Researcher: How does an antibody hold a surface crowded with charged and polar side chains, when each one it covers must give up contact with water? The target is a Cro/Cl family transcriptional regulator from Burkholderia, and the binder is an antibody Fv, numbered sequentially along each chain.

Target: MNKLLAFINGMAVAARANFCARIGASEGYLRKAISVGHNLGAGLCVRIERESSHEVTRRDLRPDDWQDIWPELTEQKEVA

Starting design: VH: QVQLVQSGAEVKKPGSSVKVSCKASGGTFSNHAISWVRQAPGQGLEWMGGIYPRFGTTNYAQKFQGRVTITADESSAYMELSSLRSEDTAVYYCATLDYYSGHSGFDYWGQGTLVTVSS VL: DIQMTQSPSTLSASVGDRVTITCRASQNIEKYLAWYQQKPGKAPNLLIYKADKLYTGVPSRFSGSGSGTEFTLTISSLQPDDLATYYCQQSFFLRTFGQGTKVEVK

This is the structural model for those sequences.
Amino acid sequence: MNKLLAFINGMAVAARANFCARIGASEGYLRKAISVGHNLGAGLCVRIERESSHEVTRRDLRPDDWQDIWPELTEQKEVA
Amino acid sequence: QVQLVQSGAEVKKPGSSVKVSCKASGGTFSNHAISWVRQAPGQGLEWMGGIYPRFGTTNYAQKFQGRVTITADESSAYMELSSLRSEDTAVYYCATLDYYSGHSGFDYWGQGTLVTVSS
Amino acid sequence: DIQMTQSPSTLSASVGDRVTITCRASQNIEKYLAWYQQKPGKAPNLLIYKADKLYTGVPSRFSGSGSGTEFTLTISSLQPDDLATYYCQQSFFLRTFGQGTKVEVK
Repeated sequence: MNKLLAFINGMAVAARANFCARIGASEGYLRKAISVGHNLGAGLCVRIERESSHEVTRRDLRPDDWQDIWPELTEQKEVA
Repeated sequence: QVQLVQSGAEVKKPGSSVKVSCKASGGTFSNHAISWVRQAPGQGLEWMGGIYPRFGTTNYAQKFQGRVTITADESSAYMELSSLRSEDTAVYYCATLDYYSGHSGFDYWGQGTLVTVSS
Repeated sequence: DIQMTQSPSTLSASVGDRVTITCRASQNIEKYLAWYQQKPGKAPNLLIYKADKLYTGVPSRFSGSGSGTEFTLTISSLQPDDLATYYCQQSFFLRTFGQGTKVEVK
């Protein structure tokens, strides 16, 4: 979650608004979730990973339980 | 798995620009981030910036913002550095990160391209 | 930018010695830290990622530790093949390398 905070803080204000629109969550919601330590929903984690161009990954957002949510990430299959 | 082959050495005059290429041999950049890292003679490594070719998004170190442009296609990446100074004399590396691997480090590197800036 | 400071800048050690290199970040970078080895005239090679995870094919005498602002690379028994310059690199926000540590044979 601190990596997400660093990513948000590194963007210009207009870029933050665009990013939040693409992921379907407000900046205020994200900052509150980070502040109180609440997990983001799995769908939102996927969208953040996609829209951050993998600068912030699902593993980064759910470090304690990503294996339970996305077991396929534990062992990367060969991508032909 | 990806082999990176860079363009040849260049000699440039101050105030000019240089464009260094990096080609994936035997594959594509579809799941990779590509970064450019330089090393002046006898000095350490300096990250310049990078690109995610699938998404076209770039990030630049603040020191190079405004002078560096990084572009890519499926199998090649390019770094252009403008307004060259003698301090830009360095070996320029491209390096990759497979962003599905869970690594946060650069696992494949090009052979390096020497750029010499002299009057 | 997040600054990365390595110590020492140069060290001399004998084959078989335990070697320790330290890296300090200017702010908390959690475990977003990698270590590289660079031999003269060659590109760097990845050794350690996420502060303490050994990259595929790297000998087990290499290990990493730390989190937050203080990180350590350890070579448990120095081999002749380990004579190189070592760099730390943060990836918490953008990327920044340390200035390097040159390991020489006594």

Modeller: It has to replace that water with suitable partners and fit closely around them. At the start, the heavy chain meets target S53 and H54. The light chain covers target N2, K3, A6 and G10, hydrogen-bonds to D60 and forms a salt bridge with E55. All structures here come from a model, and every effect on binding is predicted by scoring them, not measured. Each trial is compared with the reference, the best design so far.

Researcher: Heavy T57, in CDR-H2, hydrogen-bonds to target S53. What does T57I do?

Modeller: Computed binding goes down, and the variant has no reliable pose. Isoleucine keeps the branched shape but lacks the hydroxyl, so it may be too greasy a neighbour for serine.

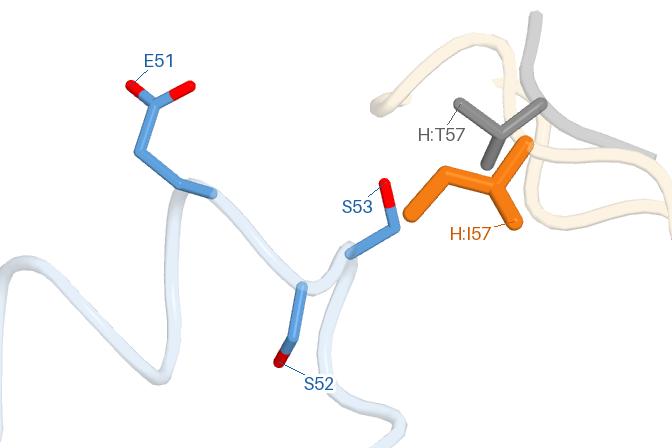
Heavy T57I overlaid on the earlier pose near target E51, S52 and S53, with the old side chain gray, the new one orange and the target blue. Dashes in these pictures mark polar contacts in a single prediction; the text counts only contacts that most of the models share.

Researcher: And heavy T57G together with light E30P? That CDR-L1 glutamate hydrogen-bonds to target N2.

Modeller: The pair is inferior by the score, with no trustworthy placement. Both edits remove a polar side chain and alter backbone flexibility, so neither can be singled out.

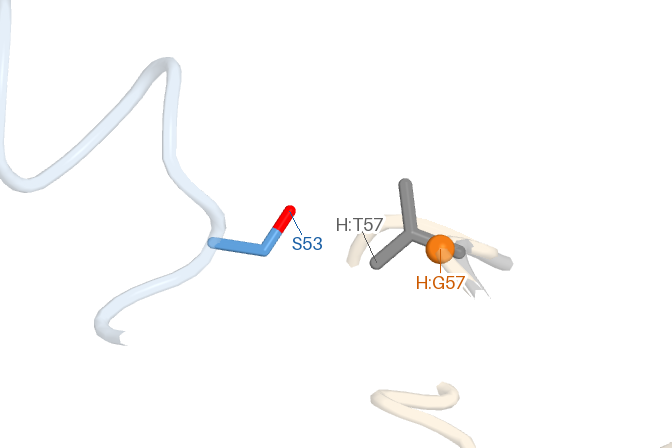
Heavy T57G overlaid on the earlier pose, beside target S53.

Researcher: Light Y32, also in CDR-L1, lies against target K3 and D60 and hydrogen-bonds to D60. How does Y32W fare?

Modeller: It is predicted to be damaging, and the pose becomes uncertain. The larger ring may be unable to offer the aspartate a donor where the tyrosine hydroxyl sits.

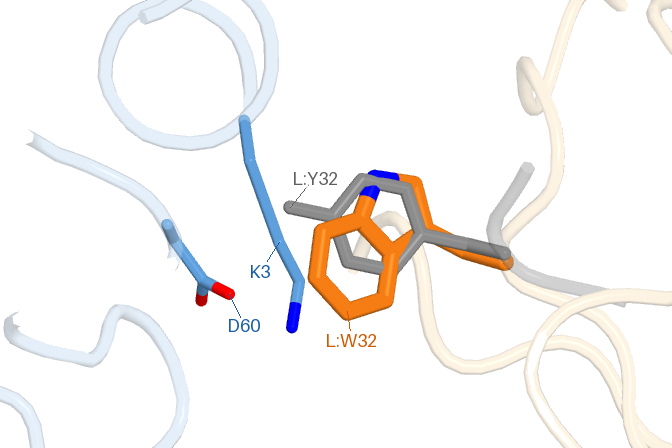
Light Y32W with target K3 and D60.

Researcher: In CDR-H3, heavy Y99 rests on target H54. What about Y99L?

Modeller: Computed binding falls. Leucine's shape may fit poorly here, but without a dependable pose the contacts cannot explain the result.

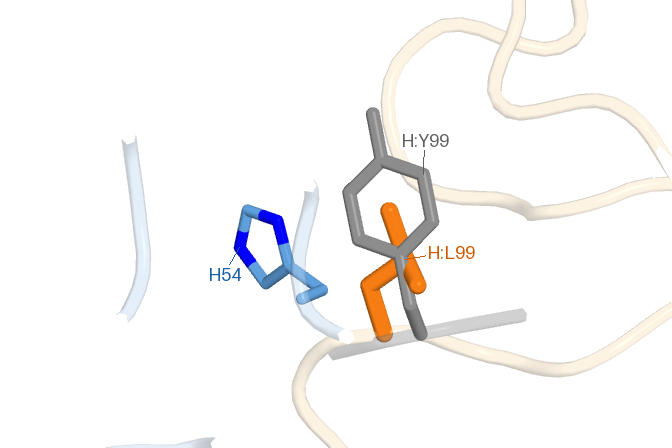
Heavy Y99L beside target H54.

Researcher: Light F92, in CDR-L3, covers target N2, K3 and A6, and its backbone hydrogen-bonds to K3. What happens with F92D?

Modeller: That is inferior by the score, and no convincing complex emerges. Despite the nearby lysine, a small charged group is probably a poor substitute for a ring lying across this helix.

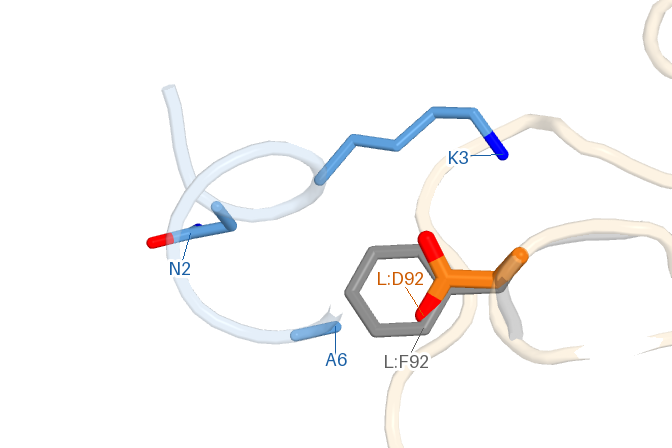
Light F92D overlaid on the earlier pose, with target N2, K3 and A6.

Researcher: Back at light Y32, with its hold on target K3 and D60, what does Y32V give?

Modeller: Computed binding drops, and the placement is again unreliable. Valine has neither the reach nor the hydroxyl. Taken with tryptophan, this suggests the spot suits tyrosine's particular combination.

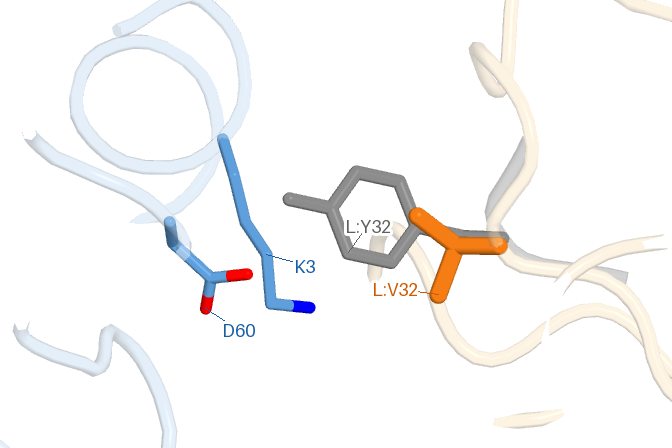
Light Y32V overlaid on the earlier pose, with target K3 and D60.

Researcher: Heavy Y52, in CDR-H2, sits against target S53. How is Y52M?

Modeller: The prediction is that it is damaging, and the model settles on no clear pose. A flexible chain may not replace a rigid, flat ring.

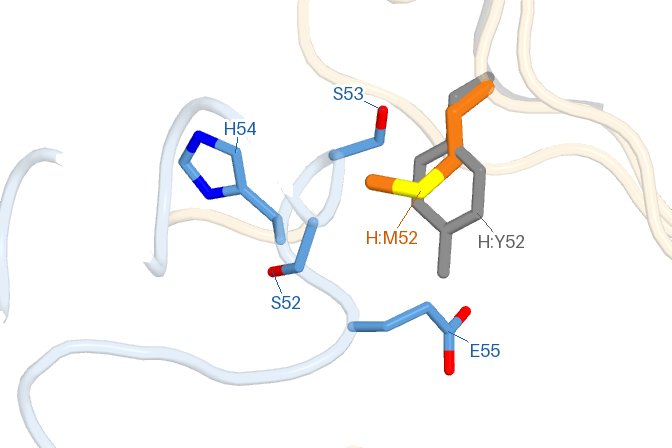
Heavy Y52M overlaid on the earlier pose, near target S52, S53, H54 and E55.

Researcher: And Y52F, at that same heavy-chain contact with S53?

Modeller: It is predicted to be tolerated, with no real gain, so the reference stays. The phenylalanine leans on target H54 instead. The ring seems to matter more than the hydroxyl.

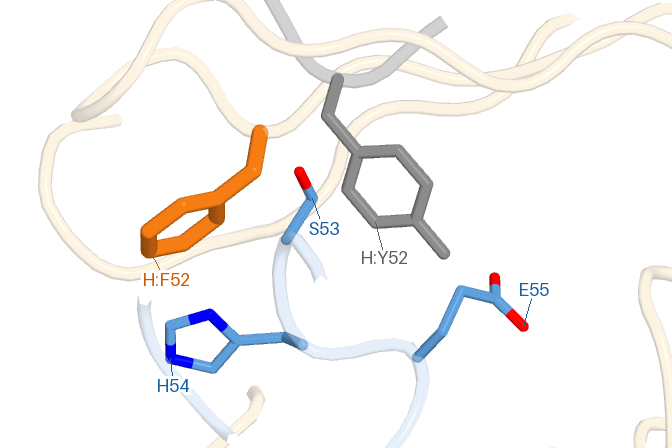
Heavy Y52F with target S53, H54 and E55.

Researcher: Now heavy T57H with heavy G102W. The threonine has its bond to target S53, and the CDR-H3 glycine only grazes target R59.

Modeller: Computed binding is about level, and neither edit is kept. Histidine lies against S53 and tryptophan against R59. Both may be harmless, or a gain may offset a loss.

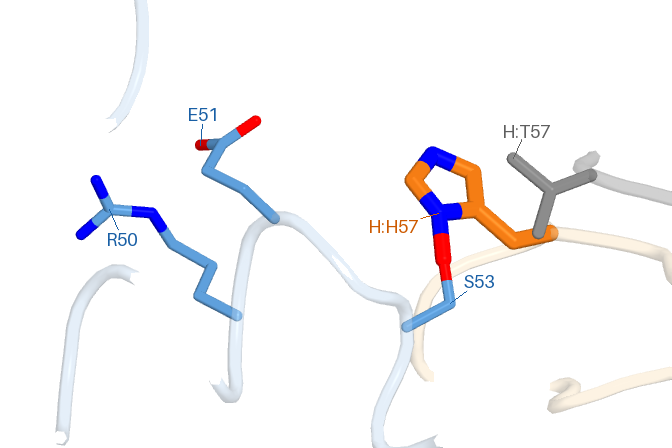
Heavy T57H with target R50, E51 and S53.

Researcher: Heavy F55, in CDR-H2, has no consistent contact with the target. What does F55Y do?

Modeller: Computed binding goes up, and this becomes the reference. The pose shifts, bringing heavy Y55 and Y52 against target R50. The backbone of heavy T57 now hydrogen-bonds to target S53, and heavy N59 bonds to the backbone of target S52. A more polar ring plausibly suits an arginine's surroundings, though the benefit may come from the whole loop reseating.

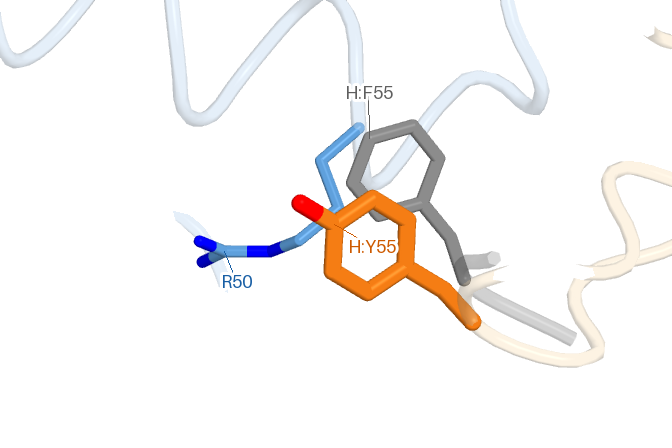
Heavy F55Y beside target R50, with the old binder overlaid on the new pose.

Researcher: Heavy Y99 still rests on target H54. What about Y99T?

Modeller: It is superior by the score and is carried forward. Threonine keeps the H54 contact, and the pose moves again. Heavy Y100 leaves target Q76 for E72 and pairs backbone to backbone with T74, while heavy S101 takes up Q76. Heavy T57 loses a hydrogen bond to S53. A short side chain may let CDR-H3 settle along the target's C-terminal stretch. Leucine is longer and lacks the hydroxyl, although its trial starts from a different reference.

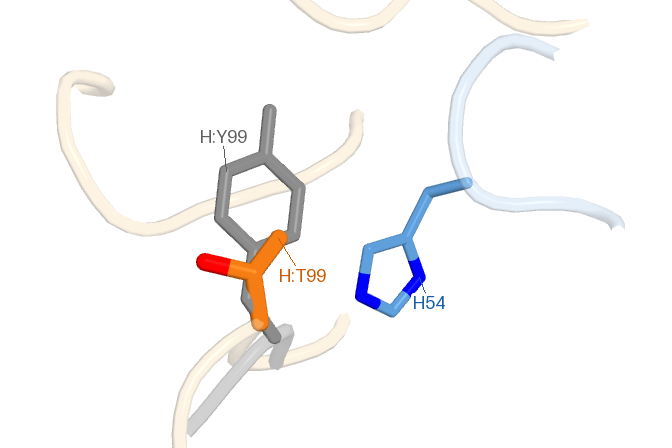
Heavy Y99T beside target H54.

Researcher: Next is heavy A33V with light Y55F. The CDR-H1 alanine just brushes target H54, and the CDR-L2 tyrosine makes no lasting contact.

Modeller: Together they are predicted to be advantageous, and both enter the reference. Valine presses on H54, while phenylalanine only skims target Q76. The backbone of heavy H103 pairs with that of target E75, and the backbones of light L54 and T56 hydrogen-bond to Q76. Snugger packing at the histidine and better seating of the tail are both plausible, but the credit cannot be divided.

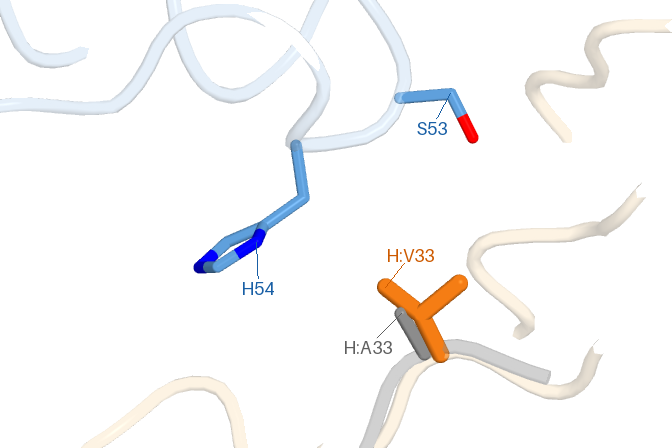
Heavy A33V with target S53 and H54.

Researcher: Heavy G102 now makes backbone hydrogen bonds with the backbone of target T74 and E75. What does G102N change?

Modeller: Computed binding holds roughly steady, so glycine stays. Asparagine keeps those bonds and adds packing and hydrogen bonds with target R59 and E75, and light F92 regains its backbone bond to K3. However, heavy H103 loses its pairing with E75, and heavy D107 its salt bridge with K77. The gains and losses may cancel.

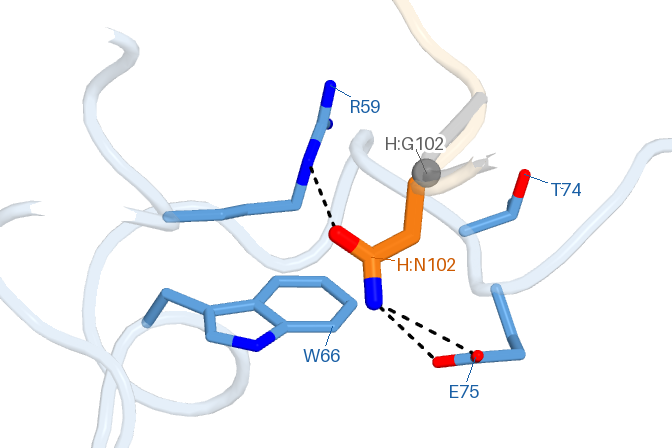
Heavy G102N with target R59, W66, T74 and E75.

Researcher: Heavy T99 lies against target H54. What happens on restoring the original residue with T99Y?

Modeller: Computed binding goes down sharply, and threonine stays. Tyrosine actually gains locally, touching and hydrogen-bonding to both target E49 and H54. But heavy D98 loses its packing and salt bridge with target K77, and heavy Y100 comes off E72. The bulky ring probably disturbs the loop's fit to the tail, which would outweigh its own contacts.

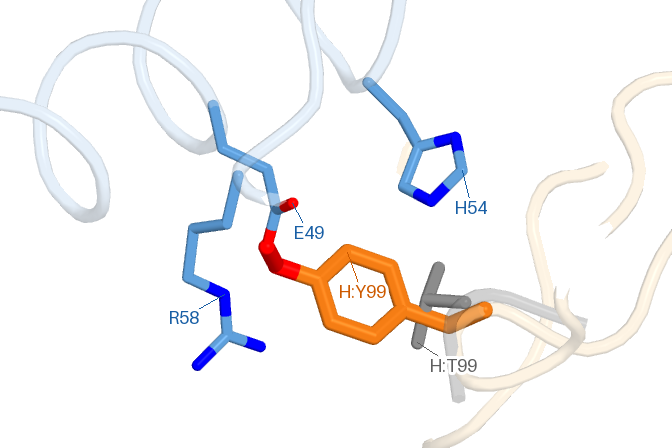
Heavy T99Y with target E49, H54 and R58.

Researcher: Heavy Y52 now touches target S53 and H54, with a backbone hydrogen bond to S53. How does Y52W fare?

Modeller: This variant is superior by the score and takes over as the reference. Tryptophan keeps those contacts and extends to target E49 and R50. Heavy T99 gains a backbone hydrogen bond to H54, though heavy D107 loses its salt bridge with K77. With methionine and phenylalanine in mind, the position seems to need an aromatic face and, in this pose, to reward a broader one.

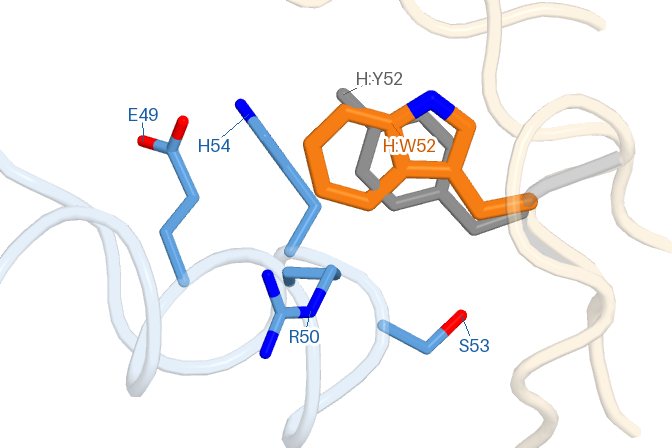
Heavy Y52W with target E49, R50, S53 and H54.

Researcher: Heavy L97, in CDR-H3, also sits against target H54. And L97I?

Modeller: It is predicted to be tolerated, without advantage, so leucine remains. Isoleucine scarcely reaches H54, while heavy H103 picks up contact with target Q76. Some variation in hydrophobic shape appears acceptable here.

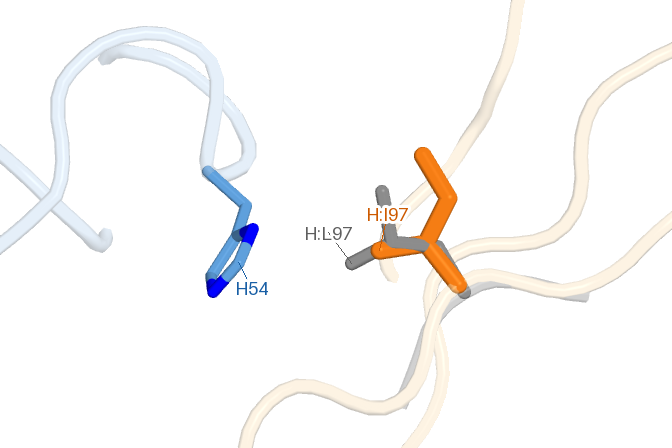
Heavy L97I beside target H54.

Researcher: Heavy S101 touches target Q76 and hydrogen-bonds to the backbone of K77, while its own backbone bonds to R59. What about S101Y?

Modeller: The score is essentially unchanged, and the edit is not kept. Tyrosine spreads over target T74, E75, Q76 and K77, but the serine's hydrogen bonds go, as does heavy T99's backbone bond to H54. Added surface seems merely to repay the lost polar contacts.

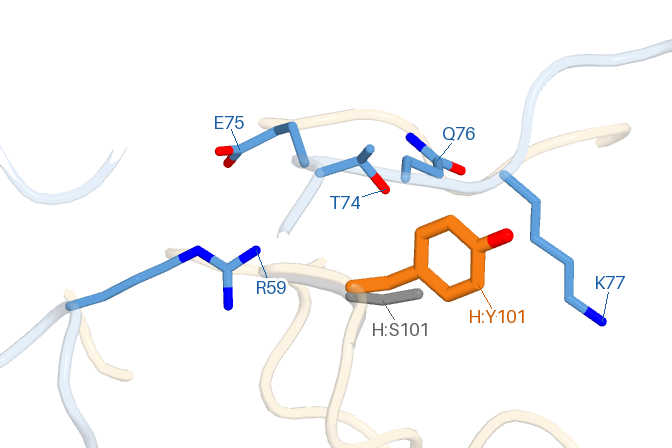
Heavy S101Y with target R59, T74, E75, Q76 and K77.

Researcher: Light F92 covers target N2, K3 and A6, with its backbone bond to K3. What does F92Y do?

Modeller: It is predicted to be severely damaging. The pose shifts, and the tyrosine has no stable contact with the target. Even the heavy chain suffers: L97 leaves H54, and Y100 loses E72 and its backbone pairing with T74. There may be no room or partner for a hydroxyl here. Like aspartate, tyrosine brings polarity to a spot that appears to prefer plain hydrocarbon.

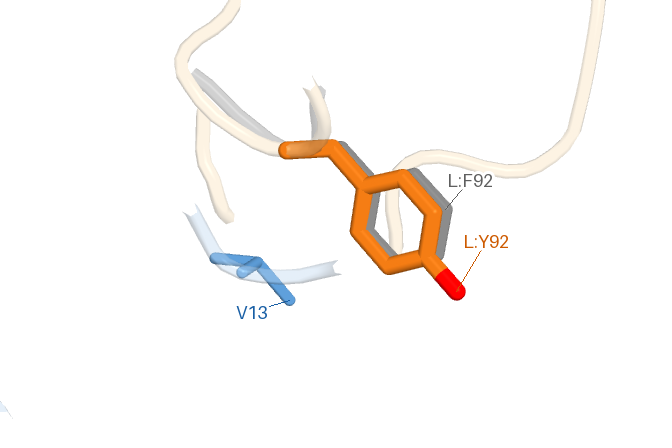
Light F92Y with target V13, the old binder overlaid on the new pose.

Researcher: Which design comes out best overall?

Modeller: The one carrying heavy A33V, Y52W, F55Y and Y99T with light Y55F. It is far superior to the start by the score, and its interface is modelled with confidence.

Final design: VH: QVQLVQSGAEVKKPGSSVKVSCKASGGTFSNHVISWVRQAPGQGLEWMGGIWPRYGTTNYAQKFQGRVTITADESSAYMELSSLRSEDTAVYYCATLDTYSGHSGFDYWGQGTLVTVSS VL: DIQMTQSPSTLSASVGDRVTITCRASQNIEKYLAWYQQKPGKAPNLLIYKADKLFTGVPSRFSGSGSGTEFTLTISSLQPDDLATYYCQQSFFLRTFGQGTKVEVK

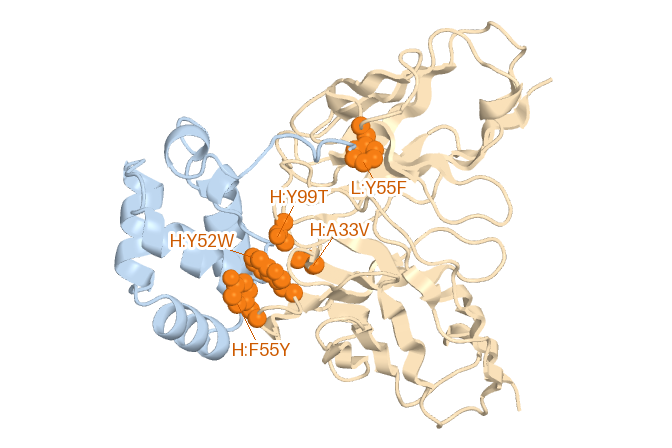
The final complex, with the target pale blue, the binder pale orange and the side chains that differ from the start as orange spheres.

Researcher: So what does this target want from a binder?

Modeller: Around target E49 to H54, the predictions favor broad aromatics, tryptophan at heavy 52 and tyrosine at heavy 55, with threonine retained at heavy 57. Target H54 is surrounded by that tryptophan and by compact side chains: heavy V33, L97 and T99, although the valine is only assessed as part of a pair.

Along the tail from target E72 to K77, they favor a CDR-H3 that lies close enough for backbone pairing, helped by a small threonine at heavy 99. Heavy D98 and light K50 supply opposite charges for target K77 and E75, and light Y49, L54 and T56 hold Q76. Larger side chains at heavy 101 or 102 bring no clear predicted gain.

On the other side, they favor phenylalanine at light 92 against the target's first helix and tyrosine at light 32 for target D60, with light R95 keeping its salt bridge to E55. They argue against polar replacements at light 92, valine or tryptophan at light 32, methionine at heavy 52, isoleucine at heavy 57, and leucine or tyrosine at heavy 99. Extra contacts at one residue are not expected to help if they cost the neighbouring loop its fit.